Nanobody variants against an Alba-like protein from Acidilobus

An asparagine on a helix, with hydrophobic side chains beside it and charged ones farther out, marks this site on the DNA/RNA-binding protein Alba-like domain-containing protein from Acidilobus. All structures and binding effects described here come from computation, not measurement.

Target sequence: MESRSRINVTSSSSAEDYALQAILEFNKGFKQVELYADSDDACKLVDVYLIMKQRMGEALRVVSADVGSSRPRGRNAGYLSIIIERLA

Starting nanobody: QLQLVESGGGLVQAGGSMRLSCAASRNTYSYIMGWHRQAPGKQRELVAKILERVTDYADSVKGRFTISRDNTKNTVYLQMNSLKVEDTAVYYCAAEDVATMPLYWGQGTQVTVSS

Structure prediction before any mutation:
């Protein structure tokens, strides 16, 4: 099992469903989960994290958060990435 | 402190269907509930998991097995359709708390699929 799984947060599912999916990724054995969204969905990504924190409490730690451009050249398109880790 | 009791196993012909039940001694809605199986001489393997309304399945059972729950009865089900001889195993119910991650197991129920 790889040490990190990535979940792309989009309009296709609710924040609650993404949070539950992310928790299941930890249960499958991933040490870390990256929550990633384009700027259009950045607020939802924060909601996903907050739902996970509510459910997991102190078992959840933020490893890093990053913002940037999803396009190396051309028009600006932002992203937000939060890498989280299950303690224990 | 959390007890899990499986039932519903038995003998079934290939192509048939069977439903397993896992009764919990208390509310497990916030738990990751799952089914695992172990065939003779093999390692225990994941079959299906459910957390609230989100499910995940092993590739070998996708489209044939369905995990579900009835929170009013503190019971999780595994509906097994289109059974194959390869599905013969002891099936175990498992529960894991998302916050503390303790893992609880039932005693297992035998499923035997005859050709």
């Amino acid at each position: 099992m790889e040490s990190r799984s990535r979940i792309n947060v989009t309009s296709s599912s609710s924040a609650e469903d993404y949070a539950l999916q992310a928790i299941l990724e930890f249960n499958k054995g991933f040490k870390q989960v990256e929550l990633y969204a384009d700027s259009d969905d950045a607020c939802k990504l924060v909601d996903v994290y907050l739902i996970m924190k509510q459910r997991m409490g102190e078992a959840l730690r933020v490893v890093s958060a990053d913002v940037g451009s999803s396009r190396p050249r051309g028009r600006n398109a932002g992203y937000l990435s939060i890498i989280i880790e299950r303690l224990a | 402190q959390l007890q899990l009791v499986e039932s519903g196993g038995g003998l079934v012909q290939a192509g048939g269907s069977m439903r397993l039940s896992c009764a919990a001694s208390r509310n497990t809605y916030s738990y990751i509930m799952g089914w695992h199986r172990q065939a003779p001489g093999k390692q225990r393997e994941l079959v299906a998991k459910i957390l609230e309304r989100v499910t995940d399945y092993a590739d070998s059972v996708k489209g044939r097995f369905t995990i579900s729950r009835d929170n009013t009865k503190n019971t999780v089900y595994l509906q097994m359709n289109s059974l194959k001889v390869e599905d013969t195993a002891v099936y175990y119910c498992a529960a894991e708390d998302v916050a503390t991650m303790p893992l609880y197991w039932g005693q297992g129920t035998q499923v035997t699929v005859s050709s």

Numbering runs sequentially along each chain, without an antibody scheme. The asparagine is target N27, which initially forms hydrogen bonds with binder K49 and E96. Target L20, I23 and L24 form the neighboring hydrophobic patch, while E16, D17, K28, R55 and R86 supply charges.

Problem: What happens with L51→Q in the binder's CDR2?

Solution: The change is predicted to weaken binding greatly. Leucine lies against target L20, I23 and L24, whereas the mutant cannot be placed reliably on the target. A polar amide probably suits this hydrophobic patch poorly, and the starting design stays.

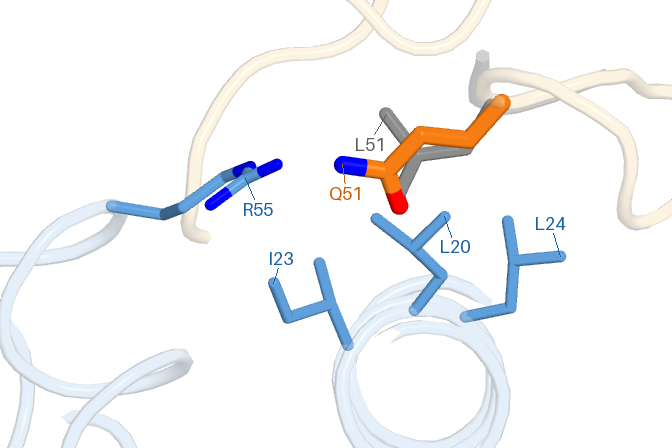
L51→Q laid onto the earlier pose, with the old side chain gray, the new one orange, and target L20, I23, L24 and R55 blue. The close-ups each come from a single predicted structure, whose polar contacts are dashed; the text follows the consensus of the predictions, so the two can differ.

Problem: How do E52→L in CDR2 and V98→Y in CDR3 fare together?

Solution: The pair is disfavored by the calculation and is dropped. Binder E52 starts with a salt bridge to target R55, and V98 touches I23 and R55. The mutant has no dependable bound arrangement. Losing the salt bridge may matter, but the two changes cannot be separated here.

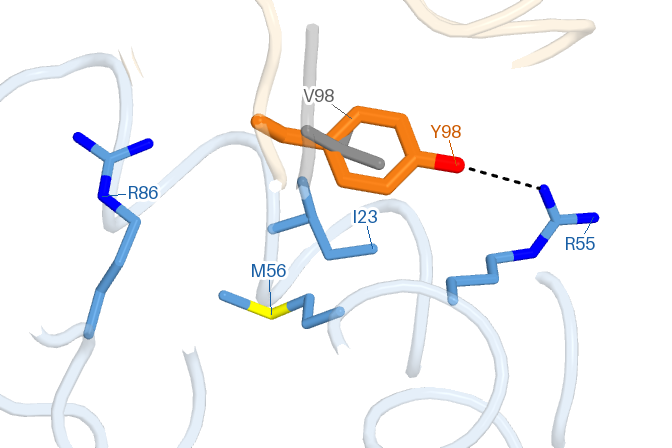
V98→Y with target I23, R55, M56 and R86.

Problem: What about V98→Y with P102→A, both in CDR3?

Solution: This mutant is predicted to bind more tightly and becomes the best design so far. Tyrosine keeps valine's contacts with target I23 and R55, reaches M56, and adds a hydrogen bond to R55. Position 102 makes no consistent target contact before or after. The added contacts offer a plausible explanation, but removing proline could also alter the loop, so the credit belongs to the pair.

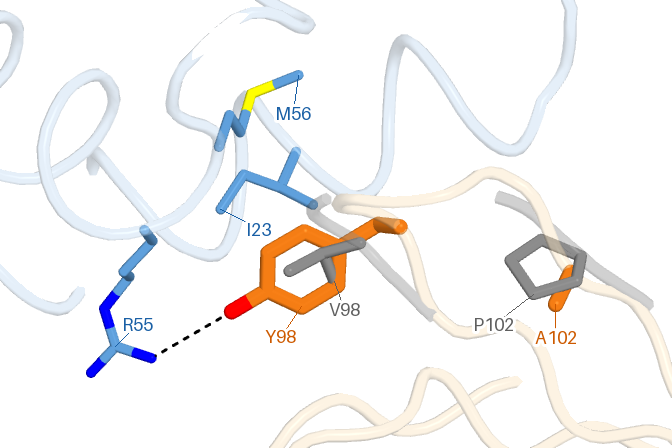
V98→Y and P102→A with target I23, R55 and M56.

Problem: What does E96→R do in CDR3?

Solution: The predicted effect is strongly negative, so E96 remains. Glutamate forms a hydrogen bond to target N27 and a salt bridge with R86, on a strand. With arginine, no trustworthy complex emerges, probably because a positive charge would now face R86.

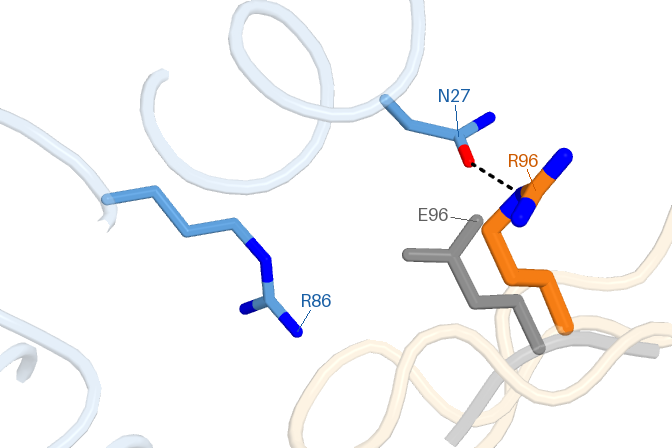
E96→R with target N27 and R86.

Problem: How does the binder respond to Y98→M?

Solution: It is predicted to bind more weakly, and tyrosine is kept. Methionine still rests against target I23 and R55, but loses the M56 contact and the hydrogen bond to R55. A flexible hydrophobic chain seems to replace only part of what tyrosine supplies.

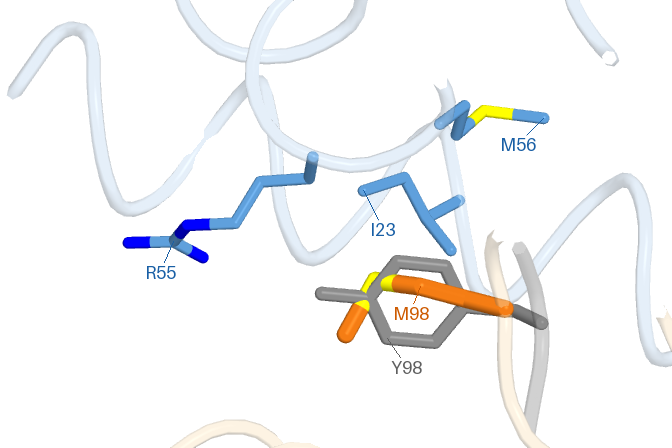
Y98→M with target I23, R55 and M56.

Problem: What follows from L51→F in CDR2?

Solution: The change is expected to hurt badly and is set aside. Leucine's fit against target L20, I23 and L24 gives way to an uncertain placement of the binder. Since glutamine also fares poorly, this position appears to need leucine's size and shape as well as its hydrophobicity.

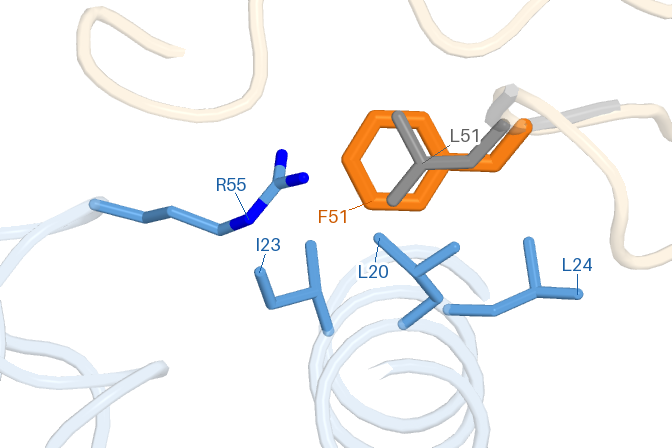
L51→F with target L20, I23, L24 and R55.

Problem: What is the effect of I32→V in CDR1?

Solution: It is predicted to strengthen binding, so V32 joins Y98 and A102 in the best design so far. Valine is one carbon smaller yet touches the same target residues, L24 and N27. Elsewhere, binder Y98 gains a backbone hydrogen bond to target R86. The smaller side chain may let CDR3 settle differently, as its own contacts do not explain the gain.

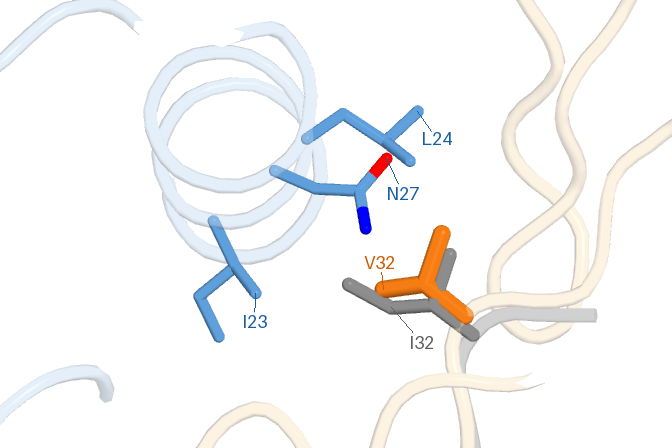
I32→V with target I23, L24 and N27.

Problem: How does Y98→R fare in this design's CDR3?

Solution: The calculation strongly disfavors it, and Y98 stays. Tyrosine contacts target I23, R55 and M56 and hydrogen-bonds to R55 and R86, while the mutant finds no convincing position. Repulsion from those target arginines is a likely cause.

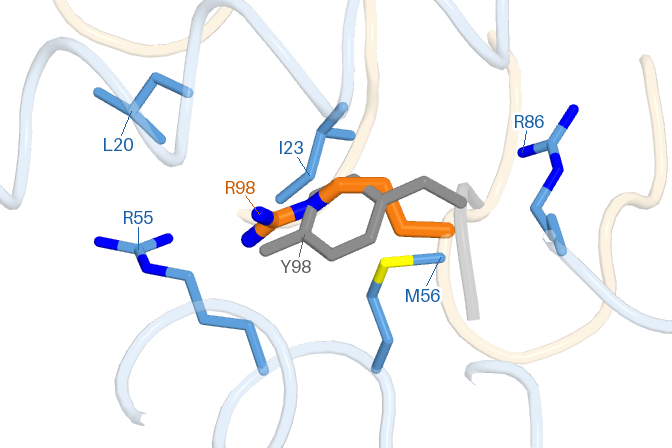
Y98→R laid onto the earlier pose, with target L20, I23, R55, M56 and R86.

Problem: What comes of combining V54→Y in CDR2 with E96→S in CDR3?

Solution: The mutant is predicted to bind far more weakly, and neither change is kept. Binder V54 sits against target L20, Q21 and L24, and E96 links N27 and R86. The new complex is too uncertain to interpret. Tyrosine may crowd the helix and serine cannot form the salt bridge, so either or both could be responsible.

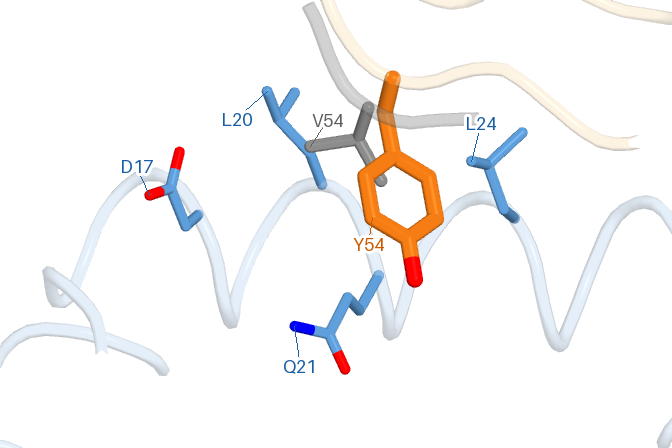
V54→Y with target D17, L20, Q21 and L24.

Problem: What does E52→W do in CDR2?

Solution: It is expected to hurt greatly, so E52 is retained. Tryptophan keeps the contact with target L20 and removes a negative charge near E16, but gives up the salt bridge with R55. Although binder R53 gains packing against D17, L51 and V54 lose target L24, and K49 loses K28. The lost charge pair and a shift of CDR2 may both contribute.

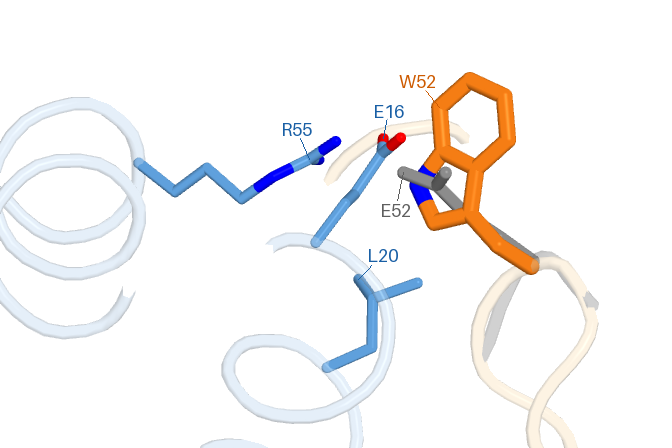
E52→W with target E16, L20 and R55.

Problem: And R53→S, at the next binder position?

Solution: Predicted binding is about the same, and the best design so far keeps R53. Arginine lies against target E16 and L20 and forms salt bridges with E16 and D17, whereas serine makes just a hydrogen bond to D17. The salt bridges may bring little net benefit, as often happens when water competes for the charges.

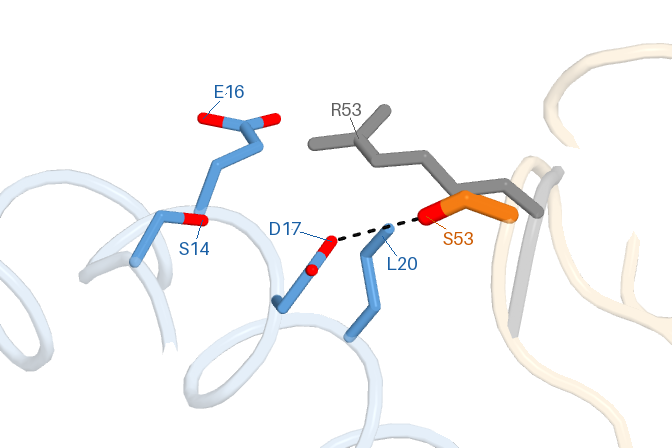
R53→S with target S14, E16, D17 and L20.

Problem: How does D56→W in CDR2 turn out?

Solution: The predicted effect is positive, and W56 is carried forward. Aspartate forms a salt bridge with target K28 but also sits near the negative E25. Tryptophan keeps the packing against K28 without either charge interaction. Meanwhile, binder R53 gains packing against D17, and K49 loses its contact with K28. Relief of repulsion, with a broad ring against the lysine, may outweigh the lost salt bridge.

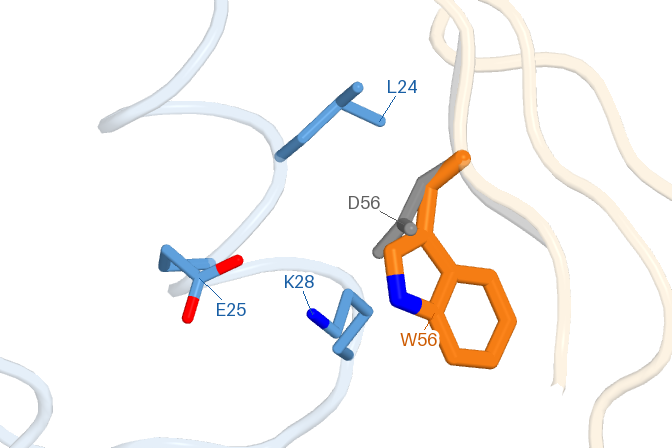
D56→W with target L24, E25 and K28.

Problem: With W56 in place, what does the binder change Y98→R do?

Solution: Again it is predicted to weaken binding sharply, and it is discarded. No reliable interface replaces tyrosine's contacts with target I23, R55, M56 and R86. The change in CDR2 presumably leaves the charge conflict near CDR3 untouched.

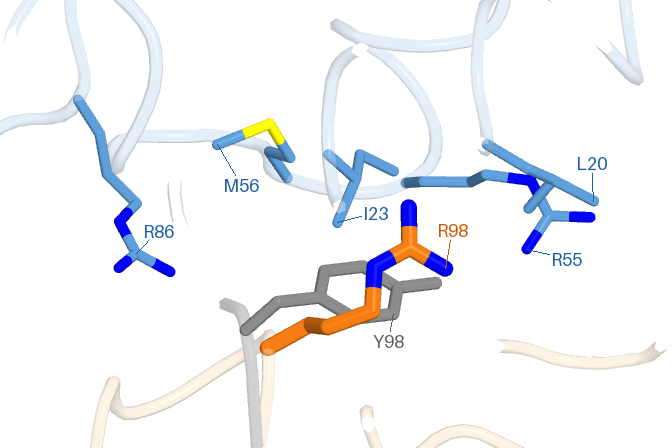
Y98→R overlaid on the earlier pose, with target L20, I23, R55, M56 and R86.

Problem: What happens with Y98→F, which removes the tyrosine's hydroxyl?

Solution: This mutant is predicted to bind much more weakly and is not kept. Phenylalanine touches target I23, F26, N27, M56 and R86, but loses R55 altogether, along with the backbone hydrogen bond to R86. Binder K49 and R53 also lose packing against L24 and D17, respectively. The hydroxyl probably holds the ring in a position that suits the wider interface.

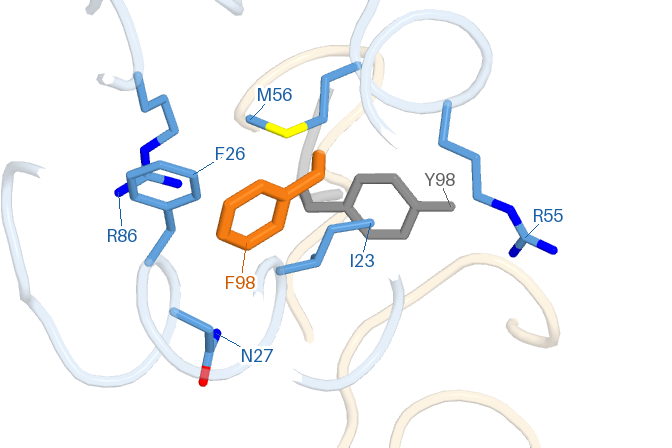
Y98→F with target I23, F26, N27, R55, M56 and R86.

Problem: What about Y98→D at the same binder position?

Solution: It is heavily disfavored by the calculation, leaving tyrosine in place. The mutant has no credible docked position, even though aspartate could in principle pair with target R55 or R86. It is probably too short and polar to cover I23 and M56 as tyrosine does.

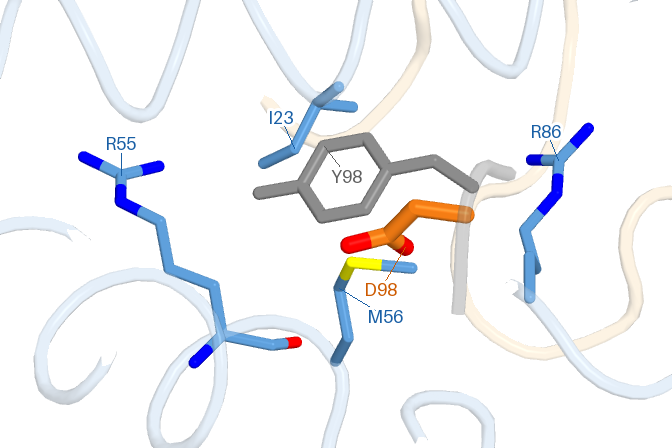
Y98→D with target I23, R55, M56 and R86.

Problem: How does V54→S in CDR2 fare?

Solution: The predicted effect is large and negative, so valine stays. Valine fits against target L20, Q21 and L24, which serine only grazes. Packing of binder K49 against L24 and of R53 against D17 also disappears. A small polar side chain apparently leaves this helix face poorly covered.

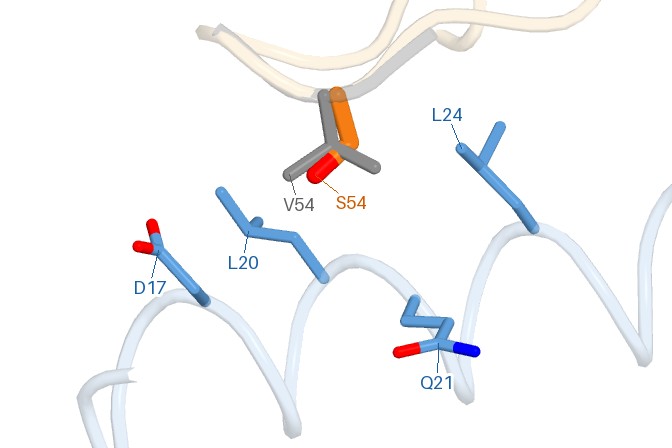
V54→S with target D17, L20, Q21 and L24.

The best design overall carries I32→V, D56→W, V98→Y and P102→A, and is predicted to bind far more tightly than the starting nanobody.

Final sequence: QLQLVESGGGLVQAGGSMRLSCAASRNTYSYVMGWHRQAPGKQRELVAKILERVTWYADSVKGRFTISRDNTKNTVYLQMNSLKVEDTAVYYCAAEDYATMALYWGQGTQVTVSS

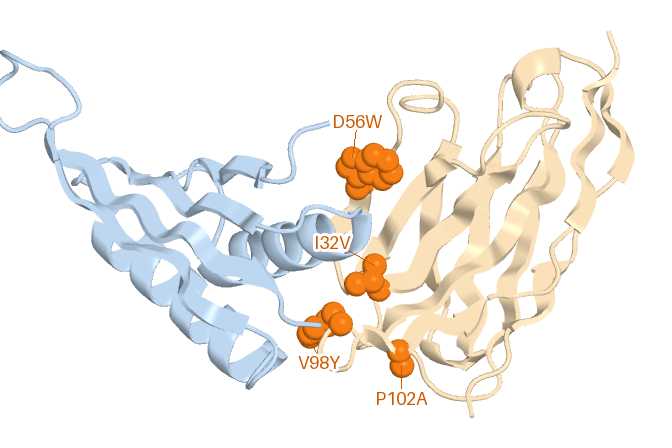
The final complex, with the target pale blue, the binder pale orange and the side chains that differ from the start as orange spheres.

Against this target, the predictions favor compact hydrophobic side chains over L20, I23 and L24: leucine at binder position 51 and valine at 32 and 54. Around them, they favor binder E52 and E96 facing target R55 and R86, with K49 and E96 hydrogen-bonding to N27, although K49 is never varied. Position 98 does best with tyrosine, which combines packing against target I23 and M56 with a hydrogen bond to R55. Tryptophan is preferred to aspartate at 56, beside target K28, while 53 accepts arginine or serine. Binder A102 is supported only in combination with Y98.

The predictions argue against glutamine or phenylalanine at binder position 51, tryptophan at 52, serine at 54, arginine at 96, and replacing Y98 with a side chain that offers only charge or only hydrophobic bulk.